User: The target is TnpV from Collinsella intestinalis, possibly just one domain of it: MAKFVTSRPFSGVRQIKFEQLLETNPEWVAQVSERELEDYLYALEKRYQDRCHQLVEENWEKVLAADPTVQGTATAITVGETISARAREIAMSELLEA

The starting binder is a 125-residue nanobody: EVQLVESGGGLVQPGGSLRLSCAASGFTIRLGTNAWFRQAPGKEREGVSGISGAVGSTYYADSVKGRFTISSDNAKNTVYLQMNSLRPEDTAVYYCARGPFPFGNSLDEDYYFYWGKGTLVTVSS

This is the structural model for those sequences.
Amino acid sequence: MAKFVTSRPFSGVRQIKFEQLLETNPEWVAQVSERELEDYLYALEKRYQDRCHQLVEENWEKVLAADPTVQGTATAITVGETISARAREIAMSELLEA
Amino acid sequence: EVQLVESGGGLVQPGGSLRLSCAASGFTIRLGTNAWFRQAPGKEREGVSGISGAVGSTYYADSVKGRFTISSDNAKNTVYLQMNSLRPEDTAVYYCARGPFPFGNSLDEDYYFYWGKGTLVTVSS
């Protein structure tokens, strides 16, 4: 979208949300300034990041409460990867619904 | 509030050493990955080194392997980067970064959600 060229391209979840907004709400994207768009996308990214952090910490604390010896083992890697993938999935769904 | 504060930067001659510190507050570093990134003037920010909180595994960019060492002190909630055999191309602002995901094999900025303001390292004679 040439109308909303920023000083640098979006990346990560900001890029994903920007592409969604261009498809689902192009009139709003056309109305906002470059700064308003950046502020909005960075605010959503922060919510996504904080949500991921919250979900990972909560679920990892449950794992350690059930078995503290998991910390520092190969199981920690596989359990951590599962928790992380689920957290990203949940937080991404919330980001896209915003 | 999550905060990361870097210290230990400065001016050093080629071949010298510096130790960077990153003090974290607002959470413990029992989980997730801590990393150092750097940005030289006119260049994109790049990953330097990371350490996984879950297993203590470390990783390094090829350009710093054998010269830089990342470590952590979980009791102090602090991550360190020991930089030896410094070269002029190591001149950059060094940023501490923290992500919630417990694996540490990524130099991808998208895994790191919280960032310090950076500390300048200048390697010059």
């Amino acid at each position: 979208m040439a109308k909303f060229v920023t000083s640098r391209p979006f990346s990560g979840v900001r890029q994903i949300k920007f592409e969604q907004l261009l498809e689902t709400n192009p009139e709003w994207v056309a109305q906002v300034s470059e700064r308003e768009l950046e502020d909005y996308l960075y605010a959503l990214e922060k919510r996504y990041q904080d949500r991921c952090h919250q979900l990972v910490e909560e679920n990892w604390e449950k794992v350690l409460a059930a078995d503290p010896t998991v910390q520092g083992t190969a199981t920690a890697i596989t359990v951590g990867e599962t928790i992380s993938a689920r957290a990203r999935e949940i937080a991404m769904s919330e980001l896209l619904e915003a | 509030e999550v905060q990361l504060v870097e210290s230990g930067g400065g001016l050093v001659q080629p071949g010298g050493s510096l130790r960077l510190s990153c003090a974290a507050s607002g959470f413990t570093i029992r989980l997730g990955t801590n990393a150092w990134f750097r940005q030289a003037p006119g260049k994109e920010r790049e990953g330097v080194s990371g350490i996984s909180g879950a297993v203590g595994s470390t990783y390094y960019a090829d350009s710093v392997k054998g010269r830089f060492t990342i470590s952590s002190d979980n009791a102090k909630n602090t991550v360190y980067l020991q930089m030896n055999s410094l070269r002029p191309e190591d001149t950059a602002v060094y940023y501490c970064a923290r992500g919630p995901f417990p694996f540490g094999n990524s130099l991808d900025e998208d895994y790191y959600f919280y960032w310090g303001k950076g500390t300048l390292v200048t390697v010059s004679s």

Where do they meet?

Advisor: On a mostly helical surface of the target. The binder's CDR1 lies against target H53, W60 and E61, and CDR2 reaches target Q71, G72 and I77. CDR3 covers target residues from Q49 to V56 and from G80 to R88. Numbering runs sequentially along each chain, not by an antibody scheme. All structures and outcomes here are computed, with each predicted complex judged at its interface, and none is measured.

User: How would binding shift if the binder took on F27Y, R30H and F101Y?

Advisor: It is predicted to weaken greatly. In CDR1, F27 rests on target H53 and R30 forms a salt bridge with target E61. In CDR3, F101 lies against target C52, V56, S84 and R88. The mutant has no reliable placement. Losing the charge or accommodating new hydroxyls could be costly, but the three mutations cannot be separated.

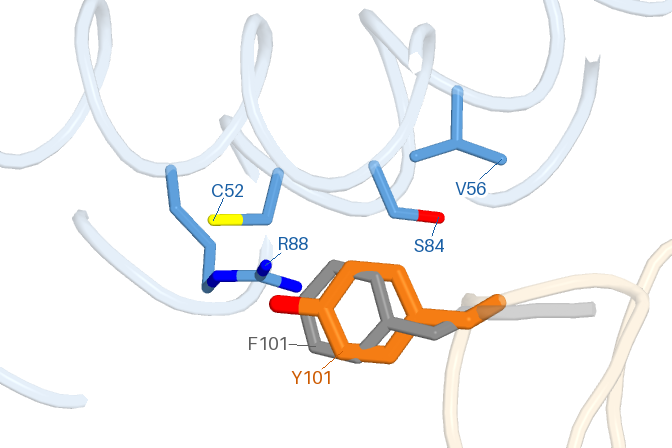
F101Y near target C52, V56, S84 and R88, with the old side chain gray, the new one orange and target residues blue. Here and below, any dashes link polar atoms that lie close in one sampled model; a bond that most other predictions lack is treated as absent in the text.

User: With P100K, is binding tightened or loosened?

Advisor: Much loosened, by the look of the prediction. P100 in CDR3 nestles against target C52, H53 and V56, whereas the lysine mutant finds no dependable pose. Proline's compact ring may both fit this patch and hold the loop in shape, which a long, charged chain would do poorly.

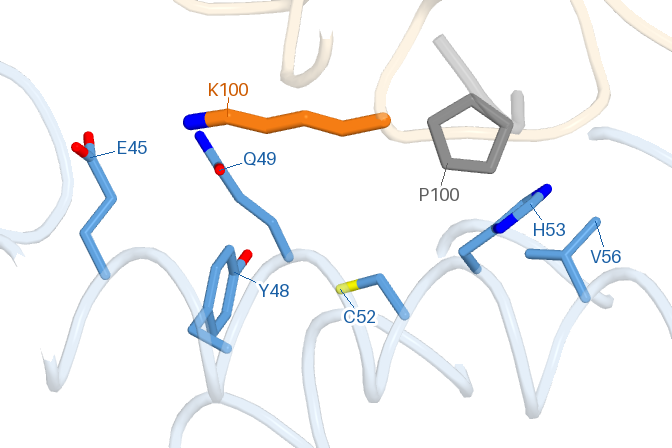
P100K laid onto the earlier pose, near target Q49, C52, H53 and V56.

User: Does F113Y enhance binding?

Advisor: No, it sharply reduces predicted binding. F113 in CDR3 sits against target Q49 and C52, and with tyrosine the complex becomes uncertain. Only a hydroxyl is added, so the ring's tip may have little room or no polar partner.

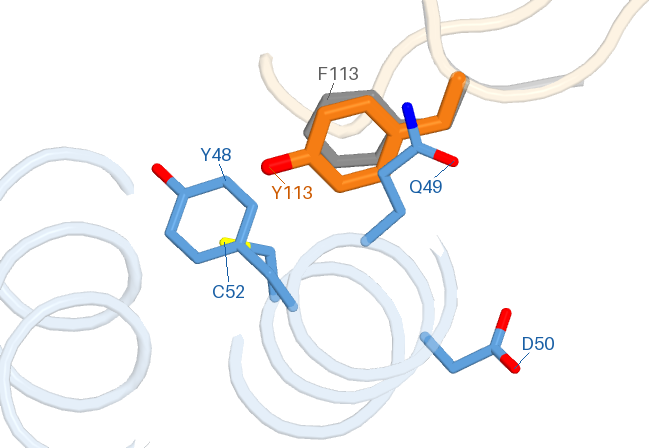
F113Y laid onto the earlier pose, near target Y48, Q49, D50 and C52.

User: True or false: D110N would favor binding.

Advisor: False; it is predicted to disfavor binding strongly. D110 in CDR3 has no lasting contact with the target, yet the mutant cannot be placed with confidence. The contacts do not explain this, though the charge might support the loop's shape.

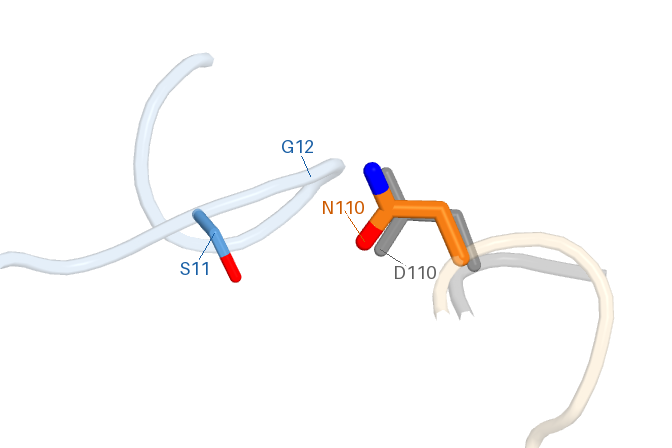
D110N laid onto the earlier pose, with target S11 and G12.

User: What would Y114G do to binding?

Advisor: It would likely weaken it a great deal. Y114 in CDR3 hydrogen-bonds to target D50 and leans on target H53. Glycine has no side chain for either job, which plausibly explains why no clear pose emerges. The starting binder remains the best design so far.

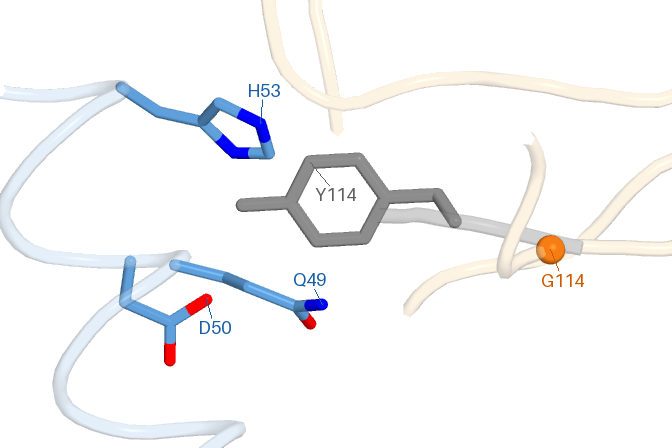
Y114G beside target Q49, D50 and H53.

User: Do F27S, L31H and F103V together tighten or loosen binding?

Advisor: They tighten it in the prediction, and all three carry forward. In CDR1, S27 gives up the phenylalanine's contact with target H53, while H31 lies against target W60 as leucine did. In CDR3, V103 keeps the contact with target E81 and adds G80.

Elsewhere, binder A54 and P102 gain contact with target W60, P102 also reaches target V56, and binder V55 leaves target G72. Shedding two bulky rings may let the loops settle closer, but no single mutation can be credited here.

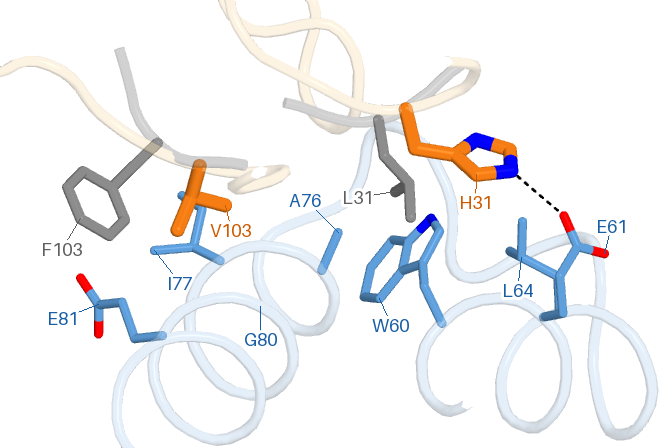
L31H and F103V near target W60, E61, G80 and E81.

User: Does F113L improve on that design?

Advisor: No, predicted binding falls steeply. F113's contacts with target Q49 and C52 give way to an unresolved pose. Leucine is hydrophobic but not flat, and since tyrosine also fares badly, this spot seems to need phenylalanine's particular shape.

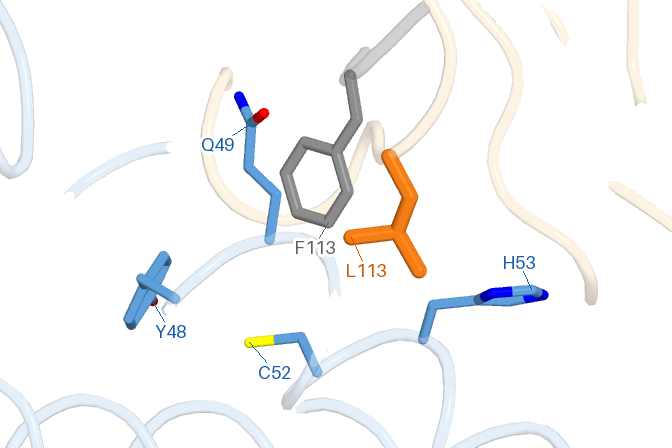
F113L near target Y48, Q49, C52 and H53.

User: True or false: relative to the best design so far, F101Q would favor binding.

Advisor: False; a large loss is expected. F101 spans target C52, V56 and the S84 and R88 side of the site, and the glutamine mutant has no trustworthy placement. A flexible amide is probably a poor substitute for that broad nonpolar face.

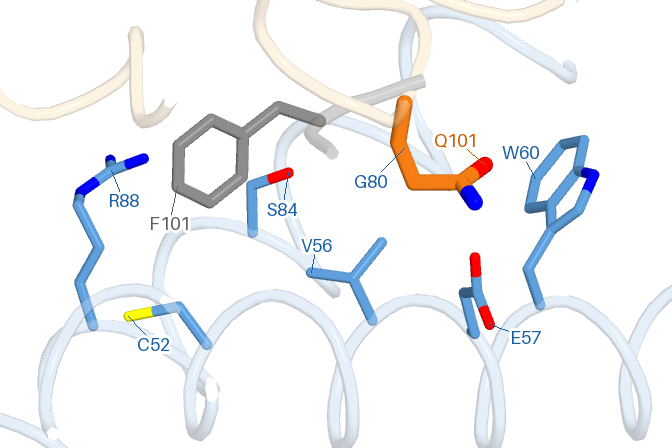
F101Q among target C52, V56, S84 and R88.

User: How would binding respond to R98W?

Advisor: It is predicted to strengthen greatly, making this the best design so far. R98, at the base of CDR3, has no consistent target contact, but tryptophan lies against target H53. Its wide ring suits a histidine neighbor and may supply the aromatic contact that F27 once made. Binder V103 loses touch with target G80, apparently a tolerable cost.

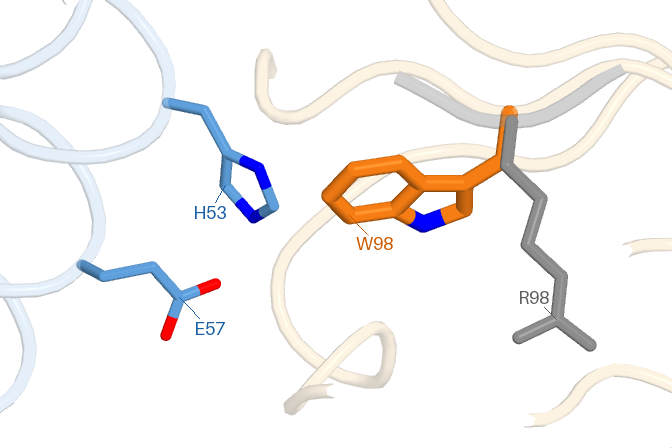
R98W beside target H53 and E57.

User: With Y111N, is binding tighter or looser?

Advisor: Tighter, according to the model, and the mutation is kept. Both tyrosine and asparagine at this CDR3 position only graze target R88, so the local contact does not explain the gain.

The pose shifts, however. Binder V2 meets target H53, and binder H31 meets target E57. In CDR3, P100 moves from target H53 to R88, and F101 leaves target C52 and V56. The benefit may come from this reseating.

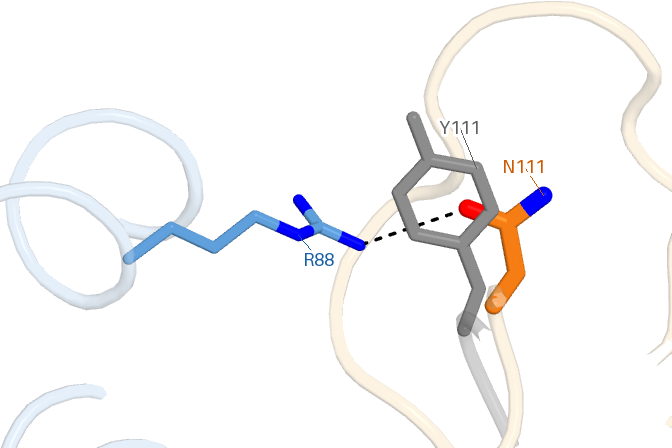
Y111N beside target R88.

User: Does Y114H enhance binding?

Advisor: No, it greatly reduces predicted binding. Y114 now hydrogen-bonds to target D50 and the backbone of target Q49, while resting on target H53. Histidine just brushes Q49 and H53, and binder V2 also slips off H53. Together with the glycine result, this suggests the site needs tyrosine's reach and hydroxyl.

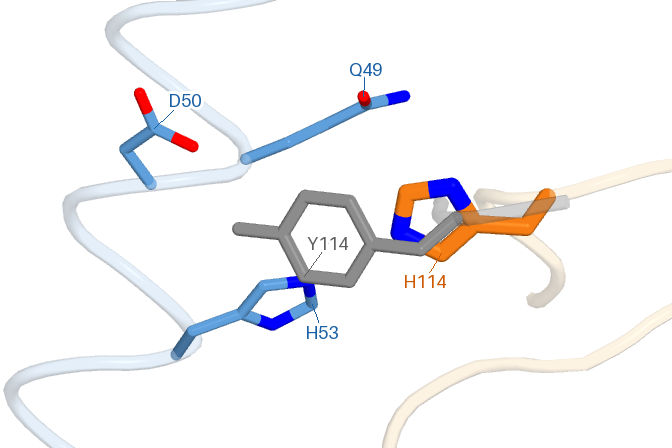
Y114H beside target Q49, D50 and H53.

User: True or false: G26N, S27N and H31N together would favor binding.

Advisor: False; the prediction is far weaker binding. In CDR1, G26's backbone hydrogen-bonds to target H53, and S27 and H31 both hydrogen-bond to target E57. H31 also lies against target E57 and W60 and makes a backbone hydrogen bond with W60. Of all this, the asparagines retain only position 31's packing with W60.

Binder E1 gains a salt bridge to target K46, and CDR3 shifts toward target V56, without compensating. Polarity alone seems insufficient for this network, though the blame cannot be divided.

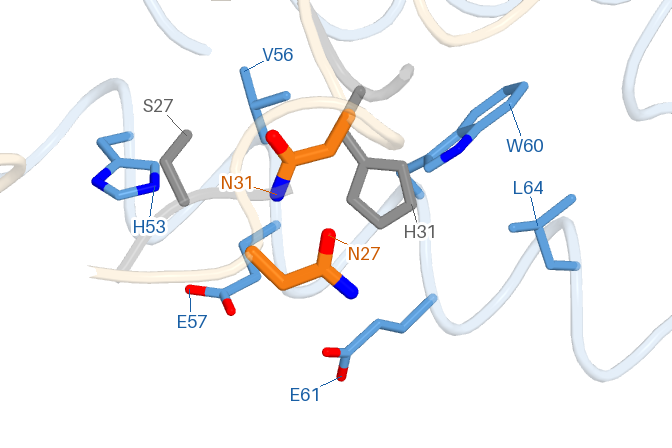
H31N and S27N near target H53, E57 and W60.

User: How would binding shift with V103F, restoring the original residue?

Advisor: It would probably weaken a lot. V103 now sits against target R88, whereas phenylalanine only skims target E81. Binder P100 and F101 regain earlier contacts around target C52, H53 and V56, while binder S27 and H31 lose contacts with target E57. The larger ring seems incompatible with the shifted pose, which supports valine in this background.

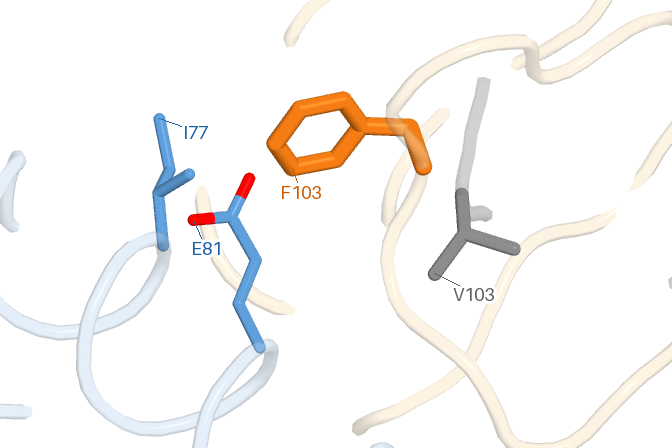
V103F near target I77 and E81, with the old binder laid onto the new pose.

User: Is binding tightened or loosened by T28N?

Advisor: Loosened, by the look of the prediction. T28 in CDR1 hydrogen-bonds to target E57 through both backbone and side chain, and asparagine maintains neither bond. Binder S27 loses its bond to E57 too, and binder P100 moves from target R88 to V56. Threonine's short hydroxyl-bearing side chain probably meets the carboxylate at a better distance.

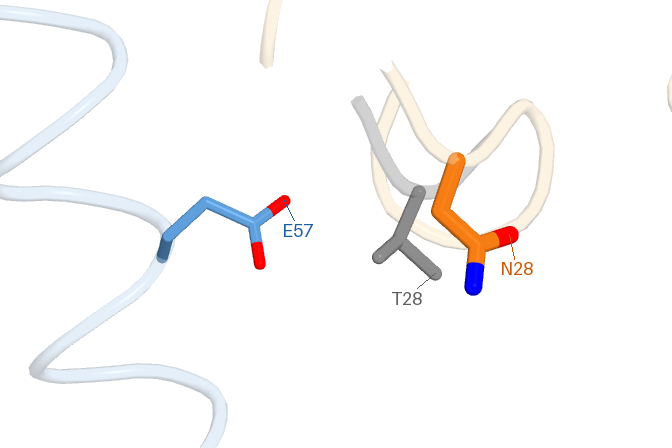
T28N beside target E57.

User: Does combining G26D, P100V and F101S enhance binding?

Advisor: No, predicted binding drops heavily. D26 only grazes target H53, losing glycine's backbone hydrogen bond. V100 touches target C52, V56 and S84 instead of R88. F101 lies against target G80 and E81, with backbone hydrogen bonds to target S84 and R88, but serine makes only glancing contact with the latter pair.

Binder S27 and H31 also lose contacts with target E57, and a salt bridge from binder E1 to target K46 does not rescue the mutant. Any of the three mutations could contribute.

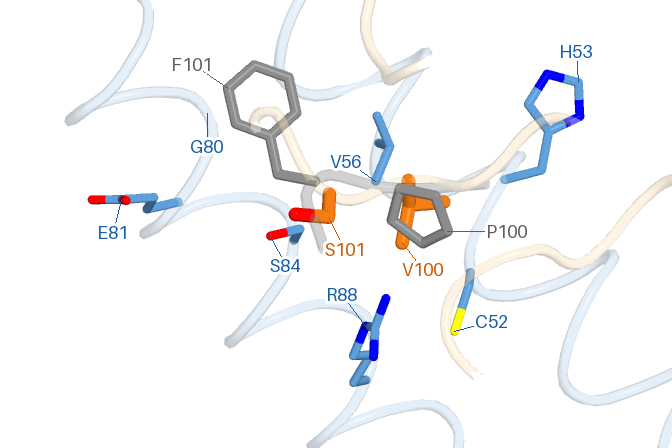
F101S and P100V among target C52, V56, G80, E81, S84 and R88.

User: True or false: S27P would favor binding.

Advisor: False; it is expected to disfavor binding strongly. Proline loses serine's hydrogen bond to target E57 and makes no stable contact of its own. It has no hydrogen-bond donor and may also distort CDR1. Binder V2 leaves target H53, and binder P100 and F101 slide from target R88 and E81 toward V56.

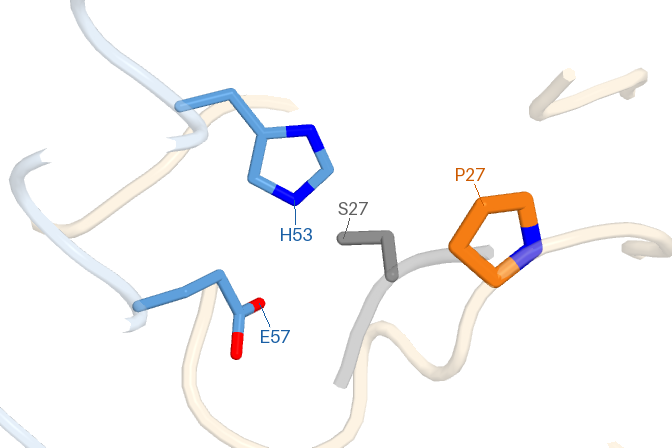
S27P near target H53 and E57.

User: Which design comes out best overall?

Advisor: The one carrying F27S, L31H, R98W, F103V and Y111N. Its predicted binding is far better than the starting binder's, and its modelled interface is confident: EVQLVESGGGLVQPGGSLRLSCAASGSTIRHGTNAWFRQAPGKEREGVSGISGAVGSTYYADSVKGRFTISSDNAKNTVYLQMNSLRPEDTAVYYCAWGPFPVGNSLDEDNYFYWGKGTLVTVSS

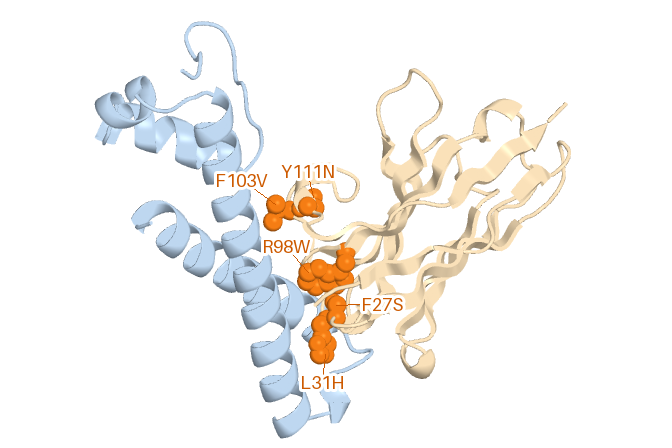
The whole final complex, with the target pale blue, the binder pale orange and side chains that differ from the start as orange spheres.

User: What does this target want from a binder?

Advisor: The predictions favor aromatic side chains around target Y48 to H53: tryptophan at binder 98 against H53, phenylalanine at 113 against Y48, Q49 and C52, and tyrosine at 114 bonding to Q49 and D50. Target E57 is best served by well-placed donors in CDR1, namely S27, T28 and H31, with H31 also covering target W60 and neighboring G26 bonding to target H53.

Toward target G80 to R88, they favor proline at binder 100, phenylalanine at 101 and compact valine at 103. Binder D110 and N111 are preferred too, for reasons their direct contacts do not reveal.

They disfavor lysine at binder 100, polar replacements at 101, bulk at 103, shorter side chains at 114, and even close substitutes at 113. They also disfavor changes that break CDR1's bonds to target E57, even when new contacts appear elsewhere.